Notebook on a minibinder for a TetR-family C-terminal domain

The most distinctive residue of this site is a tryptophan near the start of the target chain, a broad aromatic surface that several binder side chains share. The target is a TetR family transcriptional regulator C-terminal domain-containing protein from Brevibacterium permense. Every structure and every binding effect described here was computed, not measured.

Target sequence: MLHRRWQQRLSAKRWPEDPRLAIREAWCEALPLDDDRRLETHVWLASSITARSVSARQALGSINEGLDRLCANTIEVYTGRVGDASARTALRAFTDGLALNGIVDPERFTPSVVESSLDLYLDGLQRPDQ

Starting binder sequence: GDDDDDDDERIRELREYAEDILDHMPPPEVIEEAQGALGSMNPETIWYQFMAPMYWMAKLILAVLDDLDDDDDDD

A model of the two together, with the target as the first chain:
Amino acid sequence: MLHRRWQQRLSAKRWPEDPRLAIREAWCEALPLDDDRRLETHVWLASSITARSVSARQALGSINEGLDRLCANTIEVYTGRVGDASARTALRAFTDGLALNGIVDPERFTPSVVESSLDLYLDGLQRPDQ
Amino acid sequence: GDDDDDDDERIRELREYAEDILDHMPPPEVIEEAQGALGSMNPETIWYQFMAPMYWMAKLILAVLDDLDDDDDDD
């Protein structure tokens, strides 16, 4: 019988009081950092190419809309800028790239490399390139 | 031959995983309210904003599995 892995994942989660760290933890839940998250990421990637039914396309679109909202919130929290569409697009492309490579190149994009890359990117948002 | 049924068991486990996600989601109105609160500095609100894509991930899994059943009709 399938164990209650989602419930265990939720109950084990320590939610940081710092909103920037809370956003970091939200991204960690959306990245392929363990077997369950890798499975979710794999389904998301495969469906992006092959989904045919209305239901699958709707669910996929709703996932991507949710990720876009997380990107918008991330940019606003980390930079204070509202409506920065270019920054949101860049973040989405970067996190999609982490998700993709965590699946197709897992020996190089290990969980620790994915987390470190995320941390480096988010830190860079607070220190604009000069 | 008898190990070929491992794929069917993996499909069943995936379906049960997706159903477990849906069974333990916050009420939909809580998720929808959090999705509308862009720029929130409240960590709990941020967490519920992530719950929306997880809800739809579970829906996607179930829809993909349902599509596989429909593909059994390959005429």

That tryptophan is target W6. In the starting model, I21 and M25 from the binder's first helix and the loop after it, and M51 and M54 from its long third helix, all rested against it. Nearby, binder Y17 lay on target R5, D36 and E40 and hydrogen-bonded to R9 and E40. Further along helix 3, binder W56 and L60 covered a greasy patch that includes target A59 and I63. The starting design was the first reference.

The first mutant carried H to S at position 24, S to P at position 40, M to T at position 41 and W to S at position 56. Its predicted affinity fell below the reference. Binder H24 had hydrogen-bonded to target Q7, and S24 made only slight contact there. P40 gave up a backbone hydrogen bond to target N73 but lay against N73 and E76, while T41 lost its hold on V77. At position 56, the indole had covered target A59, S62 and I63; serine no longer reached A59. Less nonpolar surface there may have contributed, though the substitutions were not separated. The reference stayed.

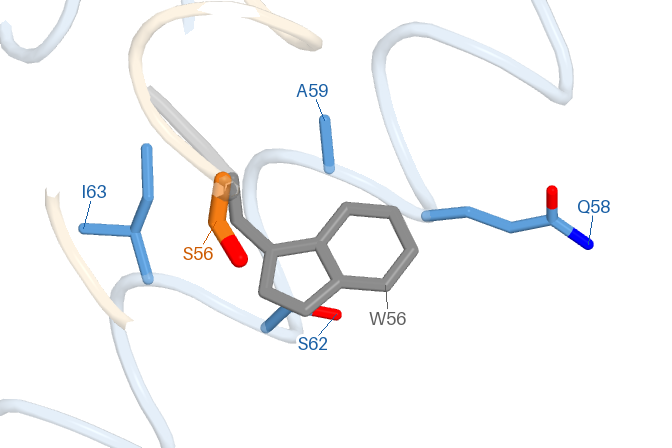
W to S at position 56, with the old side chain in gray, the new one in orange and target Q58, A59, S62 and I63 in blue. In every panel, a dashed line is a polar contact in that particular model; the description keeps to bonds found in a majority of the models.

The next mutant combined E to M at position 13, I to E at position 21, Q to L at position 49 and K to G at position 59. It scored far below the reference, and the model did not settle on a trustworthy bound arrangement, so there were no new contacts to read. In the reference, binder I21 sat on target W6 and Q49 hydrogen-bonded to target N73. A charged glutamate is a poor match for an indole face, which is one possible reason among several. The starting design was kept.

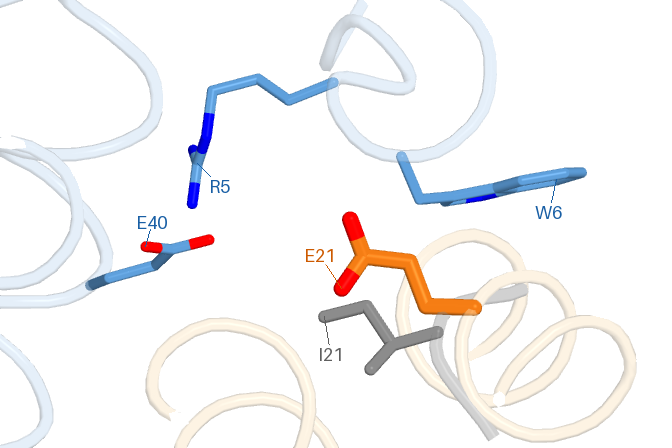
I to E at position 21, drawn with target R5, W6 and E40.

Then came M to L at position 41, P to I at position 43, W to G at position 56 and L to Y at position 60. Predicted affinity dropped a long way, again without a dependable bound model. What was at stake was clear from the reference: binder L60 nestled among target V43, S47, A56, A59, L60 and I63, with W56 beside it. Glycine has no side chain to replace the indole, and tyrosine brings a polar hydroxyl to a largely nonpolar patch. Either could have hurt. The reference did not change.

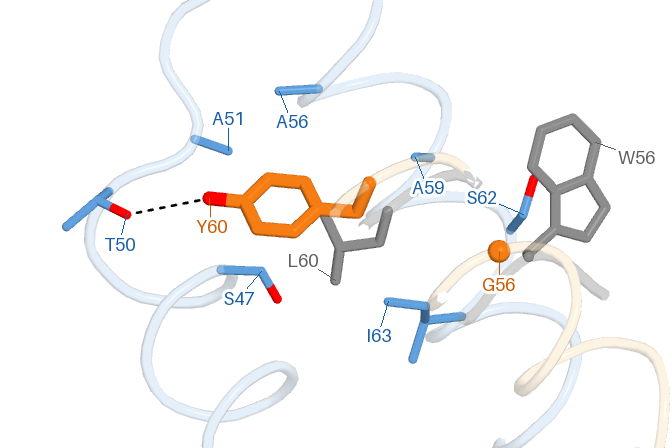
L to Y at position 60 and W to G at position 56, with target S47, T50, A51, A56, A59, S62 and I63.

Another mutant took Y to F at position 17, Q to D at position 35, Q to M at position 49 and D to S at position 71. It scored far below the reference. Binder F17 still met target D36 and E40 and added L2, W6 and L39, but without its hydroxyl it lost the hydrogen bonds to R9 and E40. D35 let go of target R69, and M49 swapped a hydrogen bond to N73 for simple contact with R69 and N73. The lost polar bonds probably mattered, in unknown proportion. The starting design remained the reference.

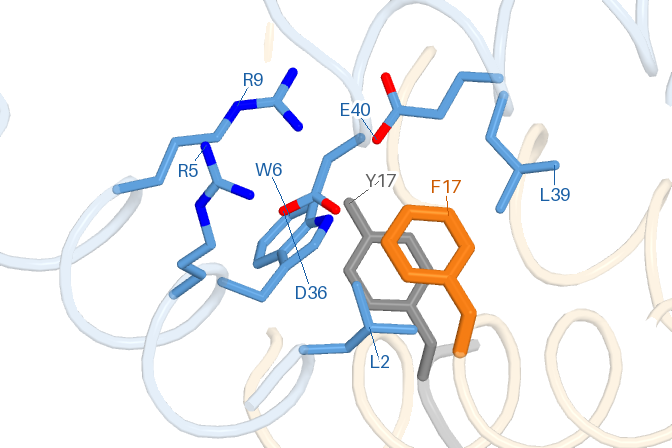
Y to F at position 17, with target L2, R5, W6, R9, D36, L39 and E40.

H to Y at position 24, P to M at position 43, Q to N at position 49 and M to F at position 54 were tried together. Far below the reference was where this mutant scored. Binder Y24 gained target W6 and kept touching Q7, but the hydrogen bond to Q7 was gone. M43 moved from target E17 to A22, N49 lost its hydrogen bond to N73, and F54 left W6 and E40 for R9 and E29. The extra aromatic contact evidently did not make up for the rest. Nothing was carried forward.

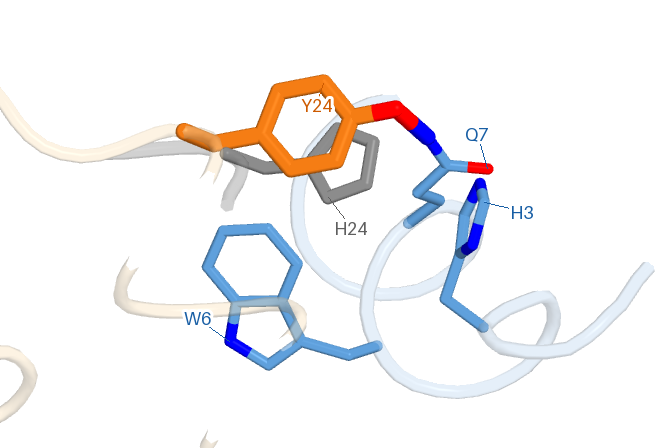
H to Y at position 24, with target H3, W6 and Q7.

The following mutant had E to Q at position 16, I to V at position 21, F to L at position 50 and K to R at position 59. Its predicted affinity fell. Binder V21 still rested on target W6, but Q16 no longer met L2, and L50 exchanged E29 for W15 while keeping A26. Binder D20, itself unaltered, lost its contact with target R4 and its hydrogen bond to the backbone of W6. That loss of a charged partner for R4 may be part of the explanation. The reference was unchanged.

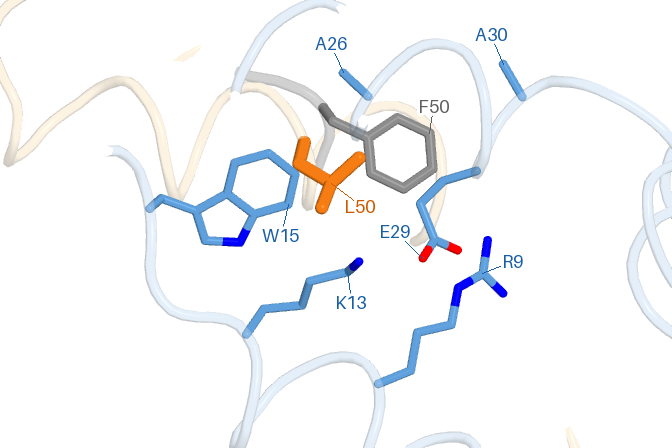
F to L at position 50, with target R9, K13, W15, A26, E29 and A30.

Next were I to M at position 21, H to A at position 24 and M to T at position 41. This mutant scored above the reference. Binder M21 stayed on target W6, and A24, though it lost the hydrogen bond to Q7, now touched both W6 and Q7. Binder Y17 also reached W6, and D20 hydrogen-bonded to the backbone of Q7. T41 kept P19 but not V77. A more nonpolar surface around the tryptophan is a plausible reason for the gain. All three substitutions were carried into the new reference.

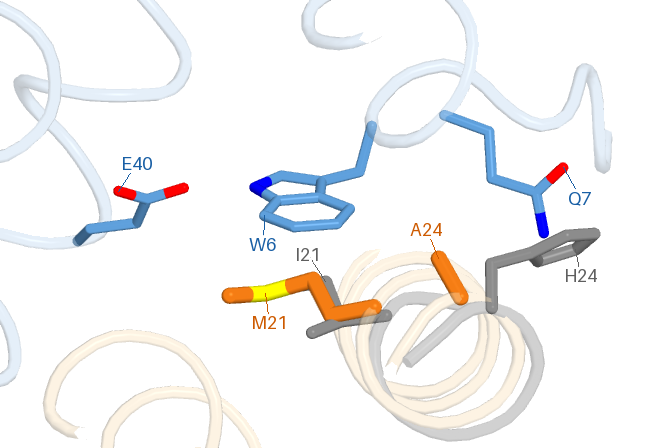
H to A at position 24 and I to M at position 21, with target W6, Q7 and E40.

On that background, I to A at position 11, Q to I at position 35, S to P at position 40 and W to R at position 47 were introduced. Predicted affinity rose again. Position 11 had no steady target contact before or after. Binder I35 kept touching target R69 without the former backbone hydrogen bond, P40 traded its backbone bond to N73 for contact with E76, and R47 held W15 but not L10. Binder E32 gained a salt bridge with R69, an attraction of opposite charges that may have helped. These four substitutions joined the reference.

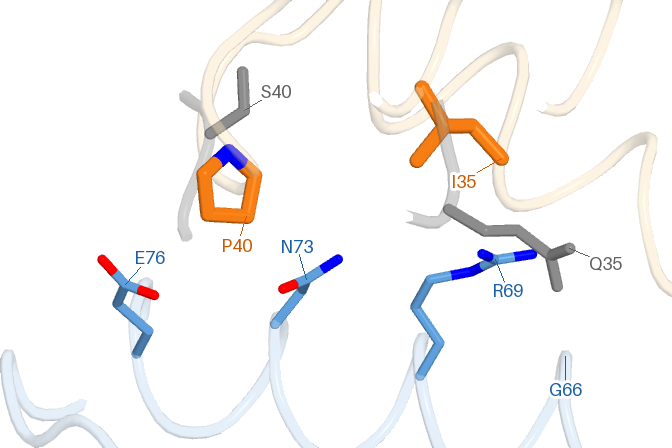
S to P at position 40 and Q to I at position 35, with target G66, R69, N73 and E76.

Y to M at position 17, R to Y at position 47 and L to I at position 60 followed. The mutant scored far below the reference and gave no reliable bound model. Methionine cannot replace the hydrogen bonds that binder Y17 made to target R9 and E40, which may be part of the trouble. Isoleucine is as greasy as leucine, so polarity does not explain any effect at position 60. The reference held.

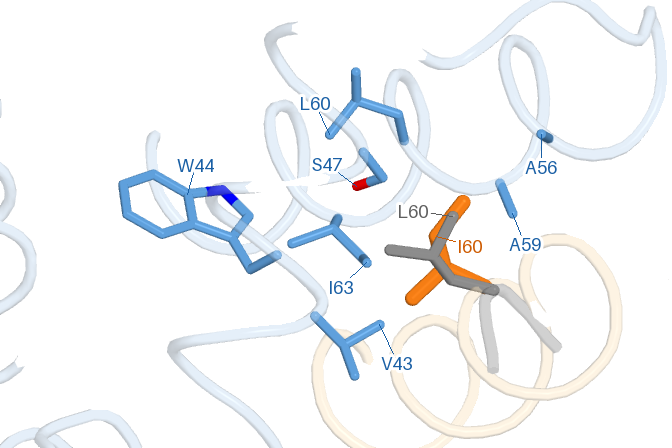
L to I at position 60, with target V43, W44, S47, A56, A59, L60 and I63.

A further mutant carried Y to K at position 17, P to F at position 43, M to L at position 54 and L to W at position 60. Predicted affinity fell steeply, and once more the binding arrangement was unresolved. Lysine gives up the aromatic ring that had met target W6, while tryptophan is much bulkier than the leucine enclosed by the patch around target A56 and A59. Size may have counted, but the changes cannot be told apart. The reference stood.

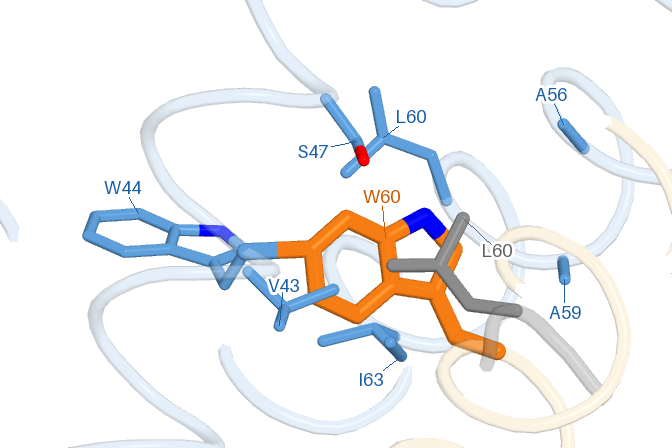
L to W at position 60, with target V43, W44, S47, A56, A59, L60 and I63.

M to L at position 25, W to S at position 56, M to L at position 57 and D to N at position 74 made up the next mutant. It scored below the reference. Binder L25 kept target W6, and L57 kept E40 and I63 but lost V43. S56 again missed A59, as serine had in the first mutant, and binder I35 came away from R69. The smaller, polar side chain at position 56 is a reasonable suspect, not a proven one. No substitution was kept.

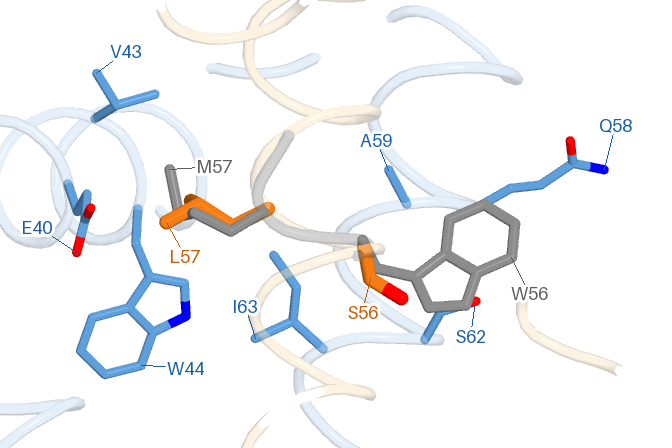
M to L at position 57 and W to S at position 56, with target E40, V43, W44, Q58, A59, S62 and I63.

M to L at position 21, P to S at position 40 and M to L at position 57 were then combined. Predicted affinity fell far below the reference. The altered residues explain little of this: binder L21 stayed on target W6, S40 hydrogen-bonded to N73 and E76, and L57 lost only V43. Elsewhere, Y17 lost its bond to R9, and D20 lost R4 and the backbone of R5. Those polar losses may matter, but the size of the drop remains unexplained. The reference was retained.

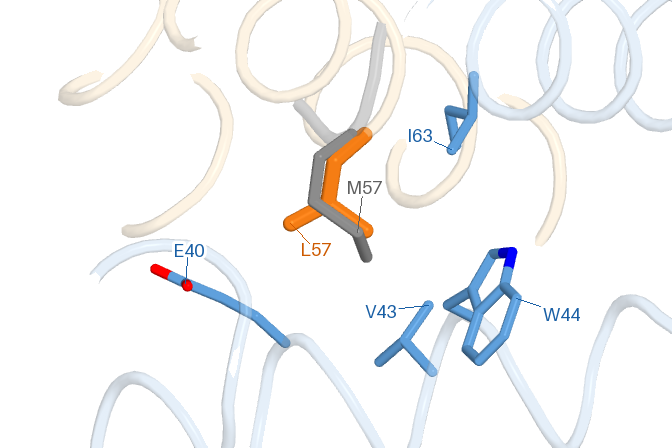
M to L at position 57, with target E40, V43, W44 and I63.

The next set was L to F at position 14, D to K at position 20, F to W at position 50 and L to D at position 60. The mutant scored far below the reference, and the binder was modelled in a different pose. Binder F14 went from target L39 to A46 and T50, K20 from the region of R4 and W6 to L39, and W50 to I63. D60 hydrogen-bonded around R52 and S53, keeping only A56 of its old nonpolar neighbors. Charge in a greasy pocket is unfavorable, and lysine would repel R4, so either may have helped shift the pose. The reference did not move.

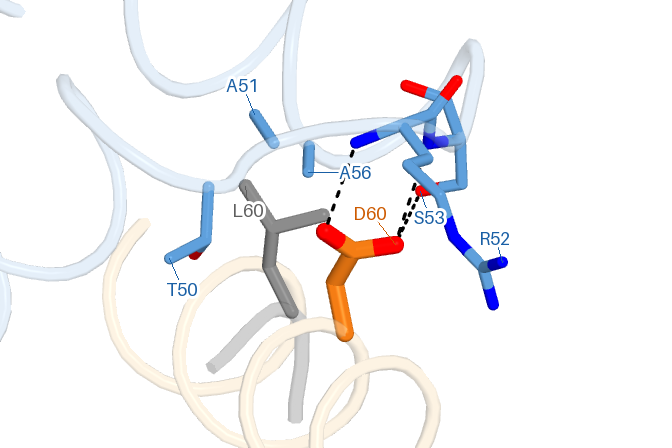
L to D at position 60, the old binder laid onto the new pose, with target T50, A51, R52, S53 and A56.

Y to R at position 17, D to T at position 20, E to L at position 32 and R to M at position 47 came next. Predicted affinity dropped far below the reference. Binder R17 formed a salt bridge with target D36 but lost W6, E40 and R9. T20 lost steady contact with the target altogether, and L32 could not keep the salt bridge to R69. M47 held W15 and regained L10. One new charge pair probably could not repay the lost polar network. The reference was kept.

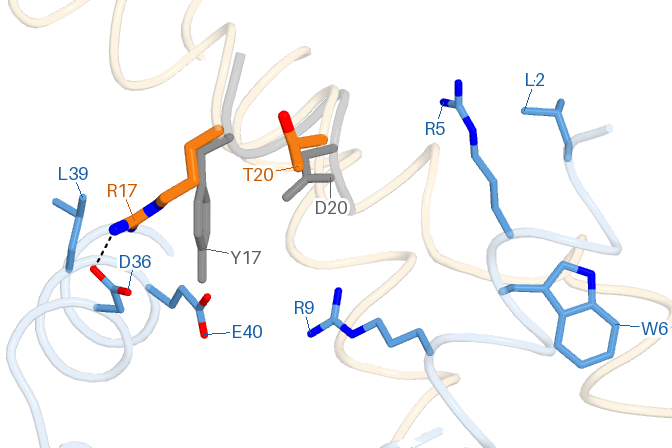
Y to R at position 17 and D to T at position 20, with target L2, R5, W6, R9, D36, L39 and E40.

Another combination was M to L at position 21, I to K at position 35, T to F at position 41 and L to D at position 68. It scored far below the reference. Binder F41 lay more firmly on target P19 and V77, and L21 remained on W6. K35, however, had only a slight touch on R69, where like charges repel, a likely handicap. D20 also lost R4 and the backbone of R5 and W6. Position 68 had no steady contact either way. The reference persisted.

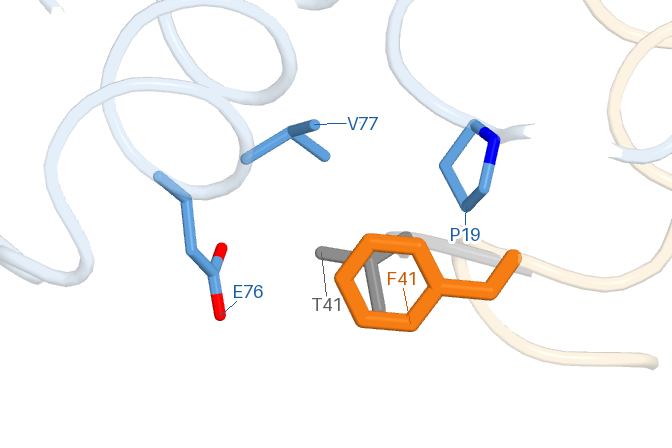
T to F at position 41, with target P19, E76 and V77.

M to L at position 51, P to I at position 53, M to L at position 57 and I to M at position 61 were all in helix 3. This mutant scored above the reference. Binder L51 kept target L10, and I53 gave up I63 but held G66 and added L67 and L70. L57 lost V43, while M61 kept V43 and added E40. Binder Q49 now hydrogen-bonded to R69. The wider nonpolar contact of I53 may have contributed. All four substitutions entered the reference.

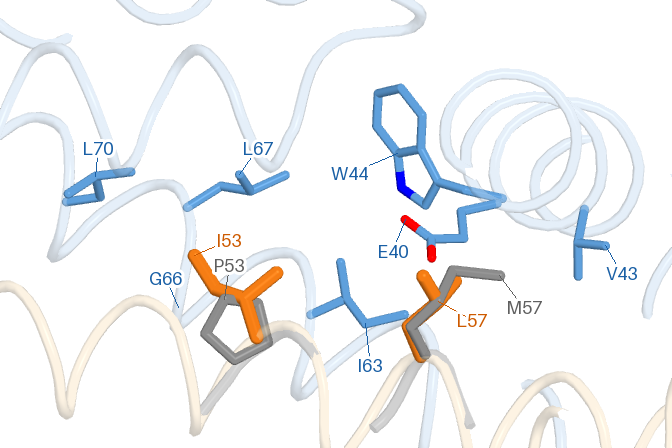
P to I at position 53 and M to L at position 57, with target E40, V43, W44, I63, G66, L67 and L70.

I to R at position 46, F to Y at position 50, L to M at position 51 and L to F at position 60 were tested on it. The mutant scored level with the reference. Binder R46 added target W15, Y50 added L10 and a hydrogen bond to R9, and F60 kept the whole leucine patch and reached A51. Against that, P43 lost its backbone bond to W15, and Q49 its hold on R69. Gains and losses may have offset each other. The reference was left as it was.

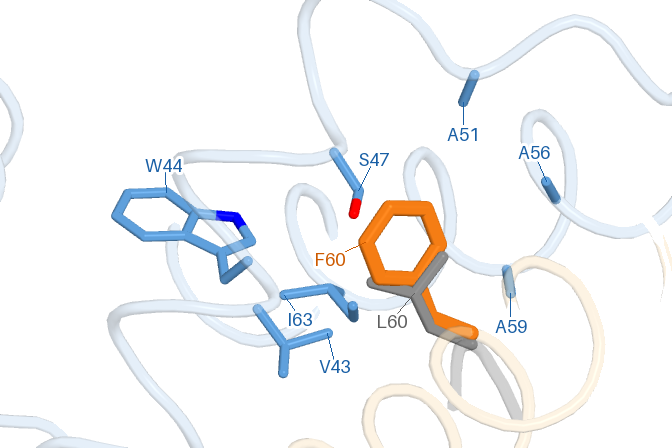
L to F at position 60, with target V43, W44, S47, A51, A56, A59 and I63.

M to P at position 54, W to A at position 56 and A to G at position 58 went in together. Predicted affinity fell far below the reference. Binder P54 kept target W6 but lost A30, and A56 lost A59 while touching S62 and I63. Q49 also lost its hydrogen bond to R69. Proline and glycine both disfavor a helix, so a less stable helix 3 is a likely factor, alongside the missing indole. None of these changes was adopted.

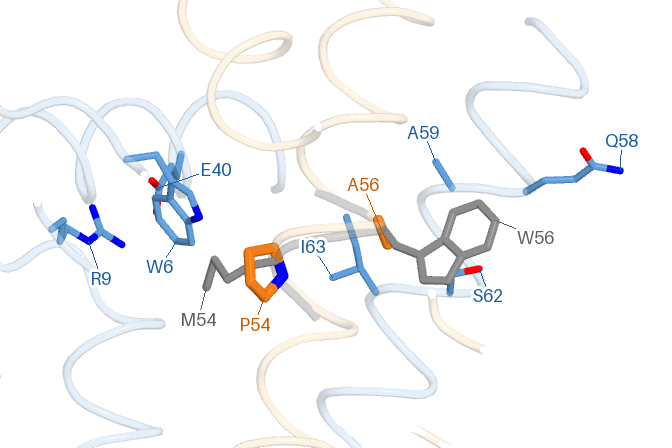
W to A at position 56 and M to P at position 54, with target W6, R9, E40, Q58, A59, S62 and I63.

The best design overall was therefore the reference formed by the helix 3 set at positions 51, 53, 57 and 61, on top of the two earlier advances. It scored far above the starting design, and its interface was modelled with confidence, though whether it binds in reality is unknown.

Final binder sequence: GDDDDDDDERARELREYAEDMLDAMPPPEVIEEAIGALGPTNPETIRYQFLAIMYWLAKLMLAVLDDLDDDDDDD

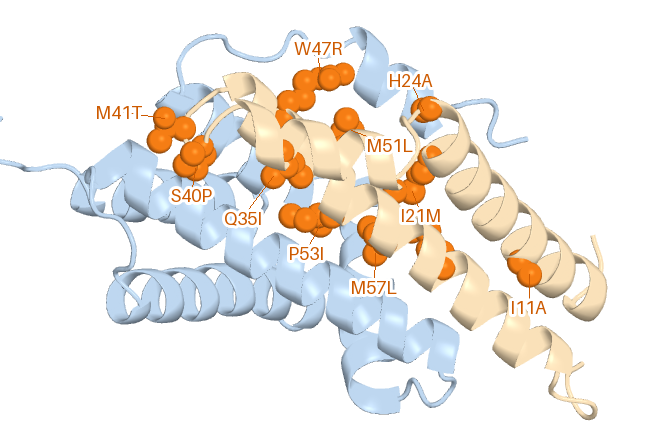
The whole final complex, target in pale blue and binder in pale orange, with the side chains that differ from the start as orange spheres.

Overall, the predictions favor a binder that surrounds target W6 with nonpolar side chains: methionine at positions 21, 25 and 54, and small alanine at 24. They also favor tyrosine at position 17, which pairs an aromatic ring with a hydrogen bond to target E40, and aspartate at 20, beside R4 and the backbone of W6 and Q7. Every replacement tried at 17 or 20 came in a mutant that scored far lower, always with other changes.

Along helix 3, the patch around target A56, A59 and I63 calls for bulky nonpolar side chains. Tryptophan at position 56 outlasted serine, glycine and alanine; at 60 leucine served well, and phenylalanine appeared in a mutant that scored level. Isoleucine at 53 suits target L67 and L70. Near target R69, glutamate at 32 and glutamine at 49 supply polar partners. Leucine at 57 appeared in both better and worse mutants, as did proline at 40 and threonine at 41, so their worth seems to depend on context.

What to avoid, as far as grouped changes can show, is charge at positions 21 and 60, lysine near target R4 or R69, a small side chain at 56, and proline within helix 3 at 54.